Target, a TetR family transcriptional regulator from the Sinorhizobium/Ensifer group: MLRHYEQANTILPDGIKLLDEVFTEILTDKGLPRDCEAAARIATALFSIYLSGVRERDRLRQMVEVG

Starting design, an 81-residue minibinder: SPRTVVFRFRANNESFTLVFDEDTIDTLDVFVRMIFAPYGIPAPPEPPEDLSEESVERFVRRIRRYLPPVEDFEVDIEIVQ

The site had two parts. The binder's second strand paired with the target backbone at N9 and I11, while its first helix lay across a helical, mostly hydrophobic surface formed by target I16, L19, F23, A43 and F47. The target's charged K17, D20 and R34 bordered that surface. All structures and binding effects below are model predictions, and experiments might show something different. Each step mutated the parent sequence, meaning the best design up to that point.

## Step 1

T17G + T24L + R33D was predicted to be very harmful and was discarded. Binder G17 kept the backbone hydrogen bonds to target N9 and I11, but had no side chain to rest on T10. Binder L24 added a contact with target P13, and D33 lost arginine's faint contact with target R34. These small changes hardly explained the drop, though glycine's flexibility may have destabilized the pairing strand.

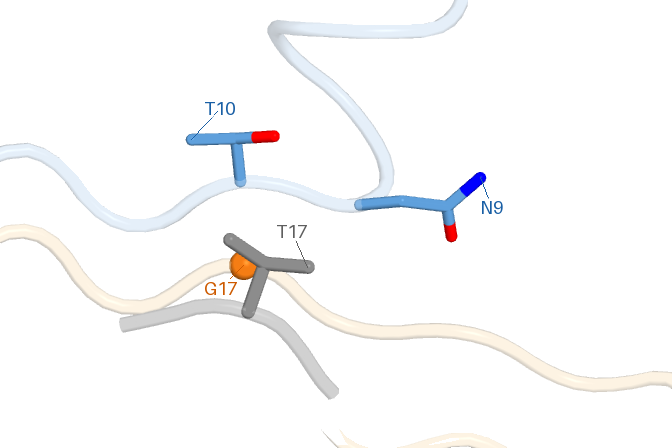
Binder T17G beside target N9 and T10, with the old side chain in gray, the new residue in orange and the target in blue. Each close-up shows one of several predicted models, with close polar atoms joined by dashes; a bond that most other predictions lack is treated as absent in the text.

## Step 2

F16L + M34A + I35L scored about level with the parent sequence, which was retained. Both leucines kept the contacts of the residues they replaced. Binder A34 no longer reached target F23, but stayed against A43 and made a backbone hydrogen bond to T44. Binder F31 gained target F47, while binder S15 lost its bond to target N9, so gains and losses may have cancelled.

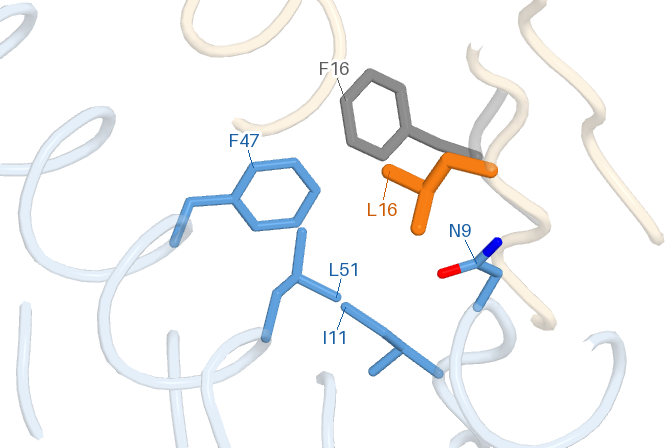
Binder F16L among target N9, I11, F47 and L51.

## Step 3

Predicted affinity decreased with R8M + L18M + F20W, and none was kept. Binder M18 still touched target I11 and F47 but lost I16, and the bulkier W20 found no partner beyond target I16. Binder M34 also came away from target F23. Binder position 8 made no lasting contact, so a poorer fit of the second strand's hydrophobic side chains was a plausible cause.

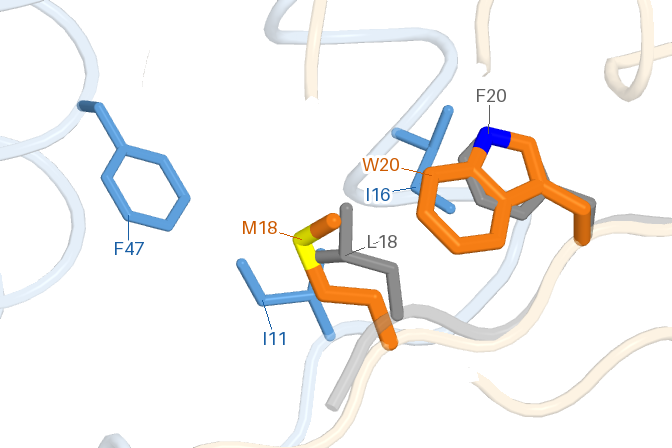
Binder L18M + F20W with target I11, I16 and F47.

## Step 4

T17R + F31V was predicted to be harmless, but offered no advantage and was not adopted. Binder R17 preserved the strand pairing and added a hydrogen bond to target T10. The smaller V31 held on to target I16 and gave up L19. Binder M34 picked up target L19 and L46, perhaps compensating for the missing ring.

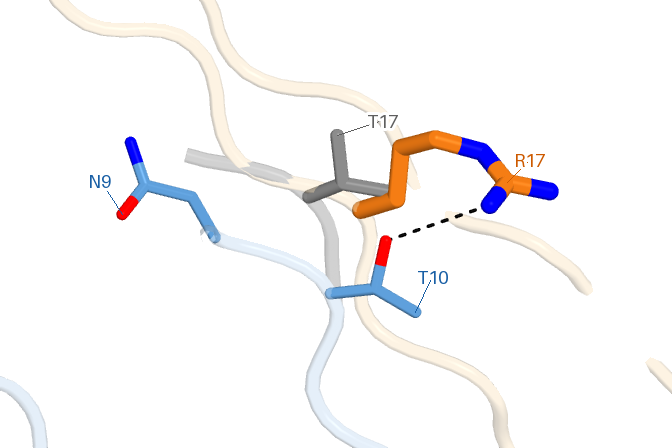
Binder T17R next to target N9 and T10.

## Step 5

F16I + D21N + V30W left predicted affinity essentially unchanged, so the parent sequence stayed. Binder I16 kept target F47 but lost N9 and L51, and N21 sat against target P13 as the aspartate had. The large ring of binder W30 spanned target F23 and A43. Extra packing from the helix may have offset what the strand lost.

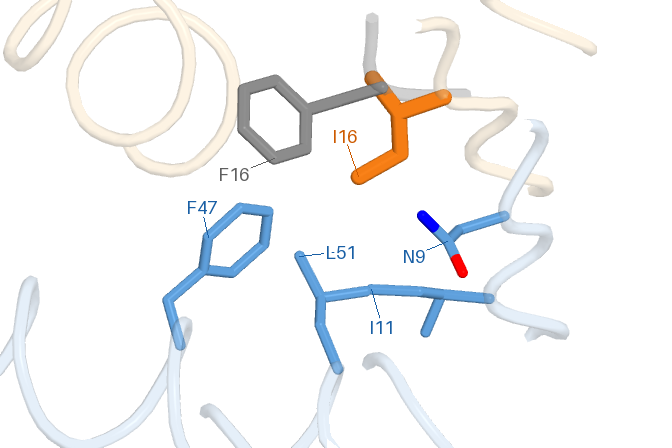
Binder F16I with target N9, I11, F47 and L51.

## Step 6

S15K + T24R + F31G was predicted to impair binding severely and was dropped. Binder K15 retained the backbone bond to target N9, but R24 put a positive charge near target K17. Binder G31 only grazed target I16, where phenylalanine had covered both I16 and L19. The binder shifted, bringing its R33 close to target R34. Charge repulsion and lost hydrophobic packing probably both contributed.

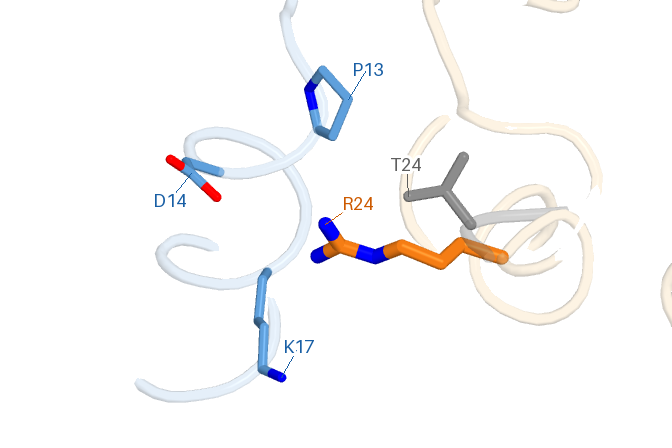
Binder T24R near target P13, D14 and K17, with the old binder superimposed on the new pose.

## Step 7

With V19Q + T24Y + V30E, the design was expected to be a much weaker binder and was set aside. Binder Q19 kept valine's contacts, whereas Y24 touched target K17 but no longer I16. Binder E30 traded packing against target F23 for a salt bridge to R34. Binder D21 and T27 also lost target P13 and D20, respectively. The new ion pair apparently could not make up for the lost packing.

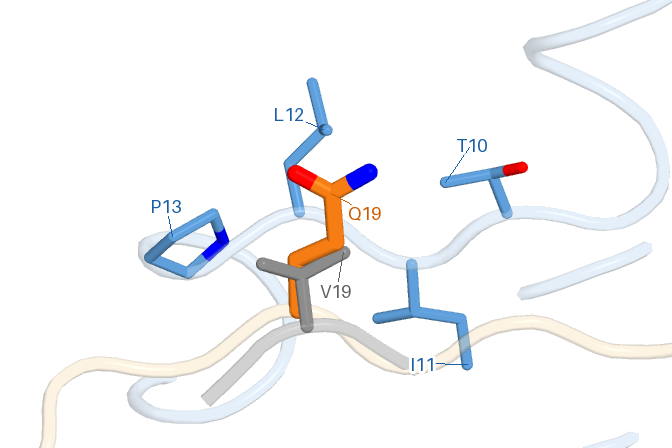
Binder V19Q alongside target T10, I11, L12 and P13.

## Step 8

F20L + I35L + A37I scored far below the parent sequence and was rejected. Beforehand, binder F20 had rested on target I16, binder I35 on target F47, and binder A37 very lightly on target A40 and T44. The mutant could not be placed reliably, so its contacts were unknown. I35L had been tolerated in step 2, which cast more suspicion on the other two mutations.

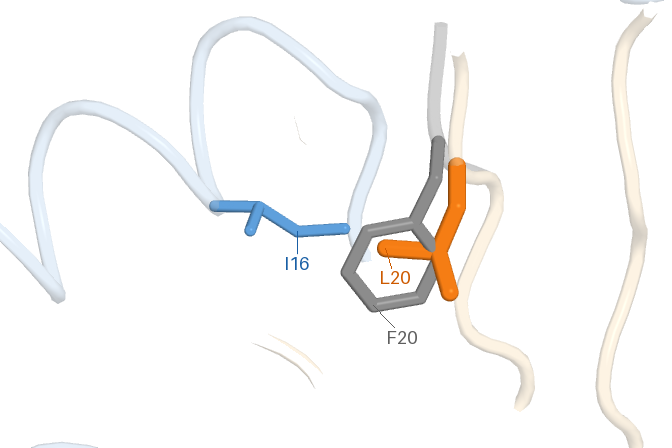
Binder F20L with target I16.

## Step 9

Predicted affinity decreased sharply for T17L + L18V + F31R, leaving the parent sequence in place. Again, no trustworthy binding arrangement emerged. Binder T17 had paired with the target backbone, L18 had contacted target I11, I16 and F47, and F31 had covered target I16 and L19. Shortening L18 and placing a charge against that nonpolar patch could each have been costly.

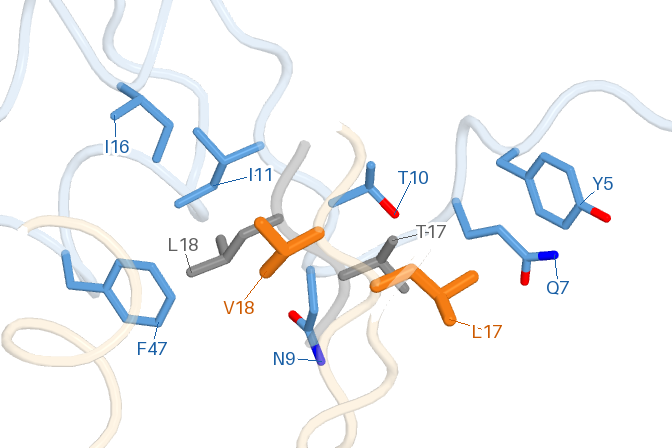
Binder T17L + L18V with target residues including N9, T10, I11, I16 and F47.

## Step 10

V30R + A37L + P38A was predicted to improve binding, and all three mutations entered the parent sequence. Binder R30 exchanged valine's contact with target F23 for a salt bridge to D20, although it also lay against the like-charged target R34. Binder positions 37 and 38 had only skimmed the surface. Now L37 met target A39 and A40, while A38 met target A43 and F47 and made a backbone hydrogen bond to T44.

A few contacts elsewhere were lost, including that of binder F16 with target F47. The longer contact surface, the ion pair and the removal of a helix-distorting proline were all plausible benefits, but could not be separated.

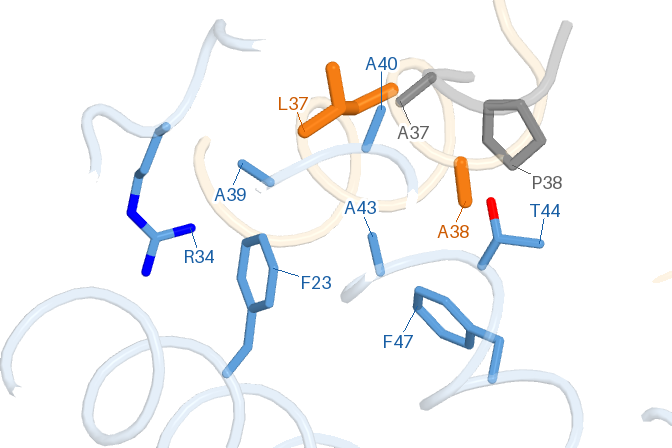
Binder A37L + P38A with target residues including A39, A40, A43, T44 and F47, with the old binder overlaid on the new pose.

## Step 11

F16I + F31V scored above the updated parent sequence and was carried forward. Binder I16 kept target L51 and swapped N9 for the nonpolar I11. Binder V31 touched target D20 instead of I16, L19 and F47. Further along the helix, M34 gained target A43 and L46, and A38 gained packing against target T44.

Removing two rings may have let that end of the helix settle closer. Each mutation had appeared in a neutral combination earlier, so the benefit may have depended on their pairing or on the remodelled helix.

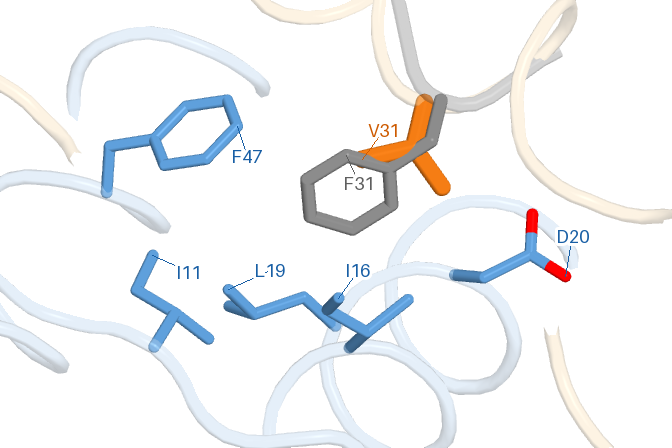
Binder F31V among target I11, I16, L19, D20 and F47.

## Step 12

Predicted affinity increased with T27L + V31L + P42R, which gave the next parent sequence. Where threonine had made only marginal contact, binder L27 lay against target I16, K17 and D20. Binder L31 reached target I16 and F47, more natural partners for a nonpolar side chain than D20. Binder I16 gained target F47, and binder R30 formed a hydrogen bond to target T24. R42 had no stable contact with the target, making the leucines the likelier contributors, though neither was tested alone.

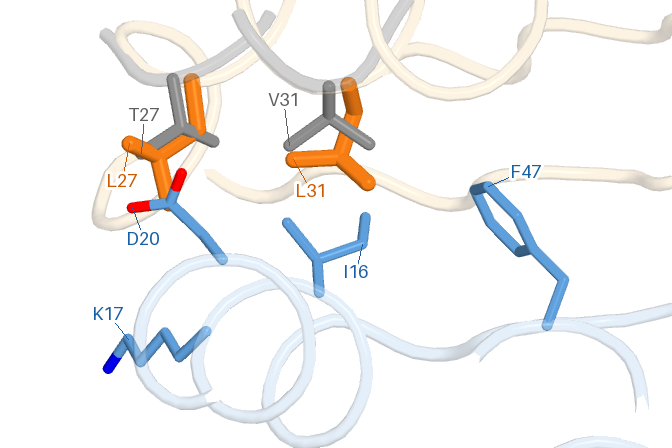
Binder T27L + V31L with target I16, K17, D20 and F47.

## Step 13

S15P + I35F was predicted to be harmful and was not kept. Binder P15 made a backbone hydrogen bond to target N9, and F35 contacted target F47 as isoleucine had. However, binder I16 lost target F47, and binder T24 lost target K17. Proline may have strained the strand, or the larger ring may have crowded its neighbours.

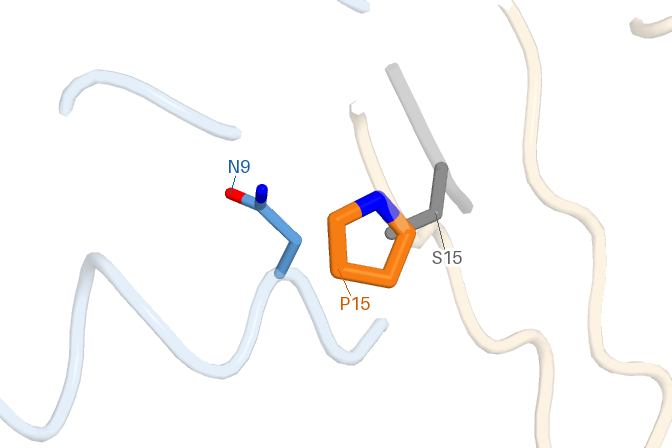
Binder S15P beside target N9.

## Step 14

The I35F + I77V design was expected to be a weaker binder, so the parent sequence stood. Binder F35 stayed on target F47, and binder I16 again lost that contact, although S15 recovered its bond to target N9. Binder position 77 lay outside the interface. The repeated loss suggested crowding by F35, without excluding an effect of I77V on the fold.

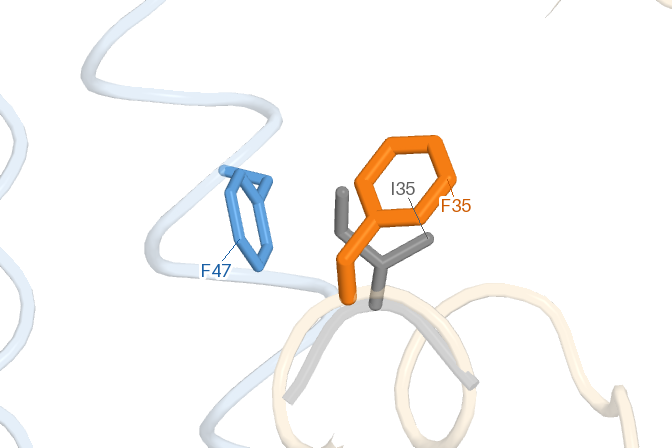
Binder I35F against target F47.

## Step 15

S15P + R62Q was predicted to impair binding greatly and was discarded. Binder P15 again bonded to target N9 through its backbone, but binder I16 and L31 both came off target F47. Position 62, in the binder's second helix, had no persistent target contact before or after. This loss without I35F suggested that the proline carried its own cost, though R62Q could have acted indirectly.

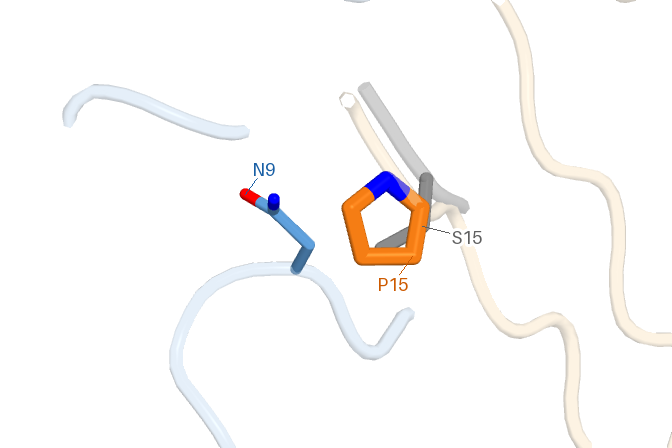
Binder S15P shown with target N9.

## Step 16

I35F + V56A + P69G scored far below the parent sequence and was not adopted. Binder F35 kept target F47 while binder L31 lost it, and binder T24 and L27 both left target K17. Binder positions 56 and 69 did not engage the target. A smaller helix side chain and a more flexible loop might have loosened the binder's fold, adding to any crowding by F35.

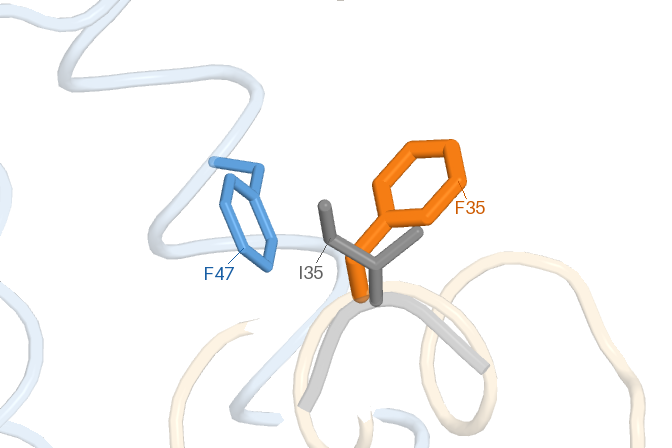
Binder I35F next to target F47.

## Step 17

For T4V + I35F + P47S, predicted affinity decreased steeply, and the parent sequence was retained. Binder F35 still touched target F47, but binder I16 lost F47 and binder L27 lost target K17. Binder positions 4 and 47 made no regular target contact in either form. The contacts did not explain why this drop exceeded those in steps 13 and 14.

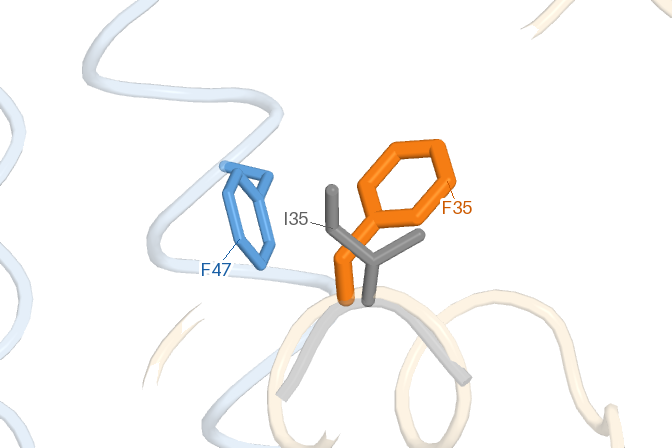
Binder I35F shown with target F47.

## The resulting design

The best design came from step 12 and carried F16I + T27L + V30R + F31L + A37L + P38A + P42R relative to the start. It was expected to be a much stronger binder than the starting design, and its interface was modelled with confidence.

Final sequence: SPRTVVFRFRANNESITLVFDEDTIDLLDRLVRMIFLAYGIRAPPEPPEDLSEESVERFVRRIRRYLPPVEDFEVDIEIVQ

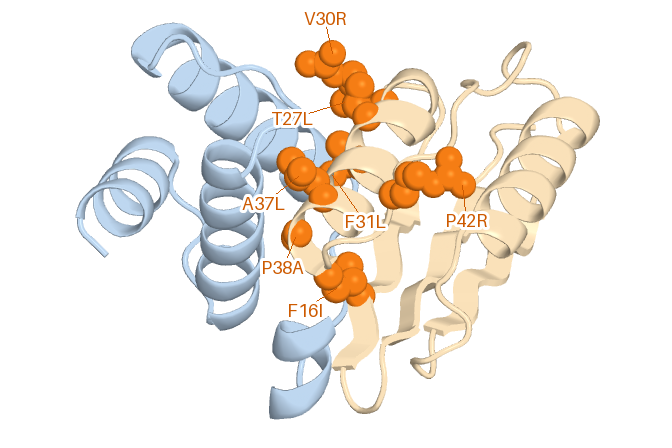
The whole final complex, with the target in pale blue, the binder in pale orange and side chains that differ from the start as orange spheres.

## What the predictions favored

Mutations always came in groups, so preferences at single positions were inferred. The predictions favored an intact second strand, with binder T17 and V19 pairing with the backbone of the target's N9 to I11 stretch. Hydrophobic side chains backed this up: binder I16 on target F47, binder L18 on target I11, and binder F20 on target I16.

On the binder helix, they favored leucines at 27 and 31 around target I16, and arginine at 30 to reach target D20 and T24. Binder M34 spanned target F23, A43, L46 and F47, with binder I35 also on F47. Leucine at 37 and alanine at 38 extended the interface over target A39, A40, A43 and T44. Target F47 thus ended up surrounded by nonaromatic, hydrophobic side chains.

The predictions disfavored combinations that put proline at binder position 15 or glycine at 17, replaced L18 or F20, or enlarged binder T24. The same held for those with glutamate at 30, glycine or arginine at 31, or phenylalanine at 35, which each time coincided with another binder residue losing its hold on target F47.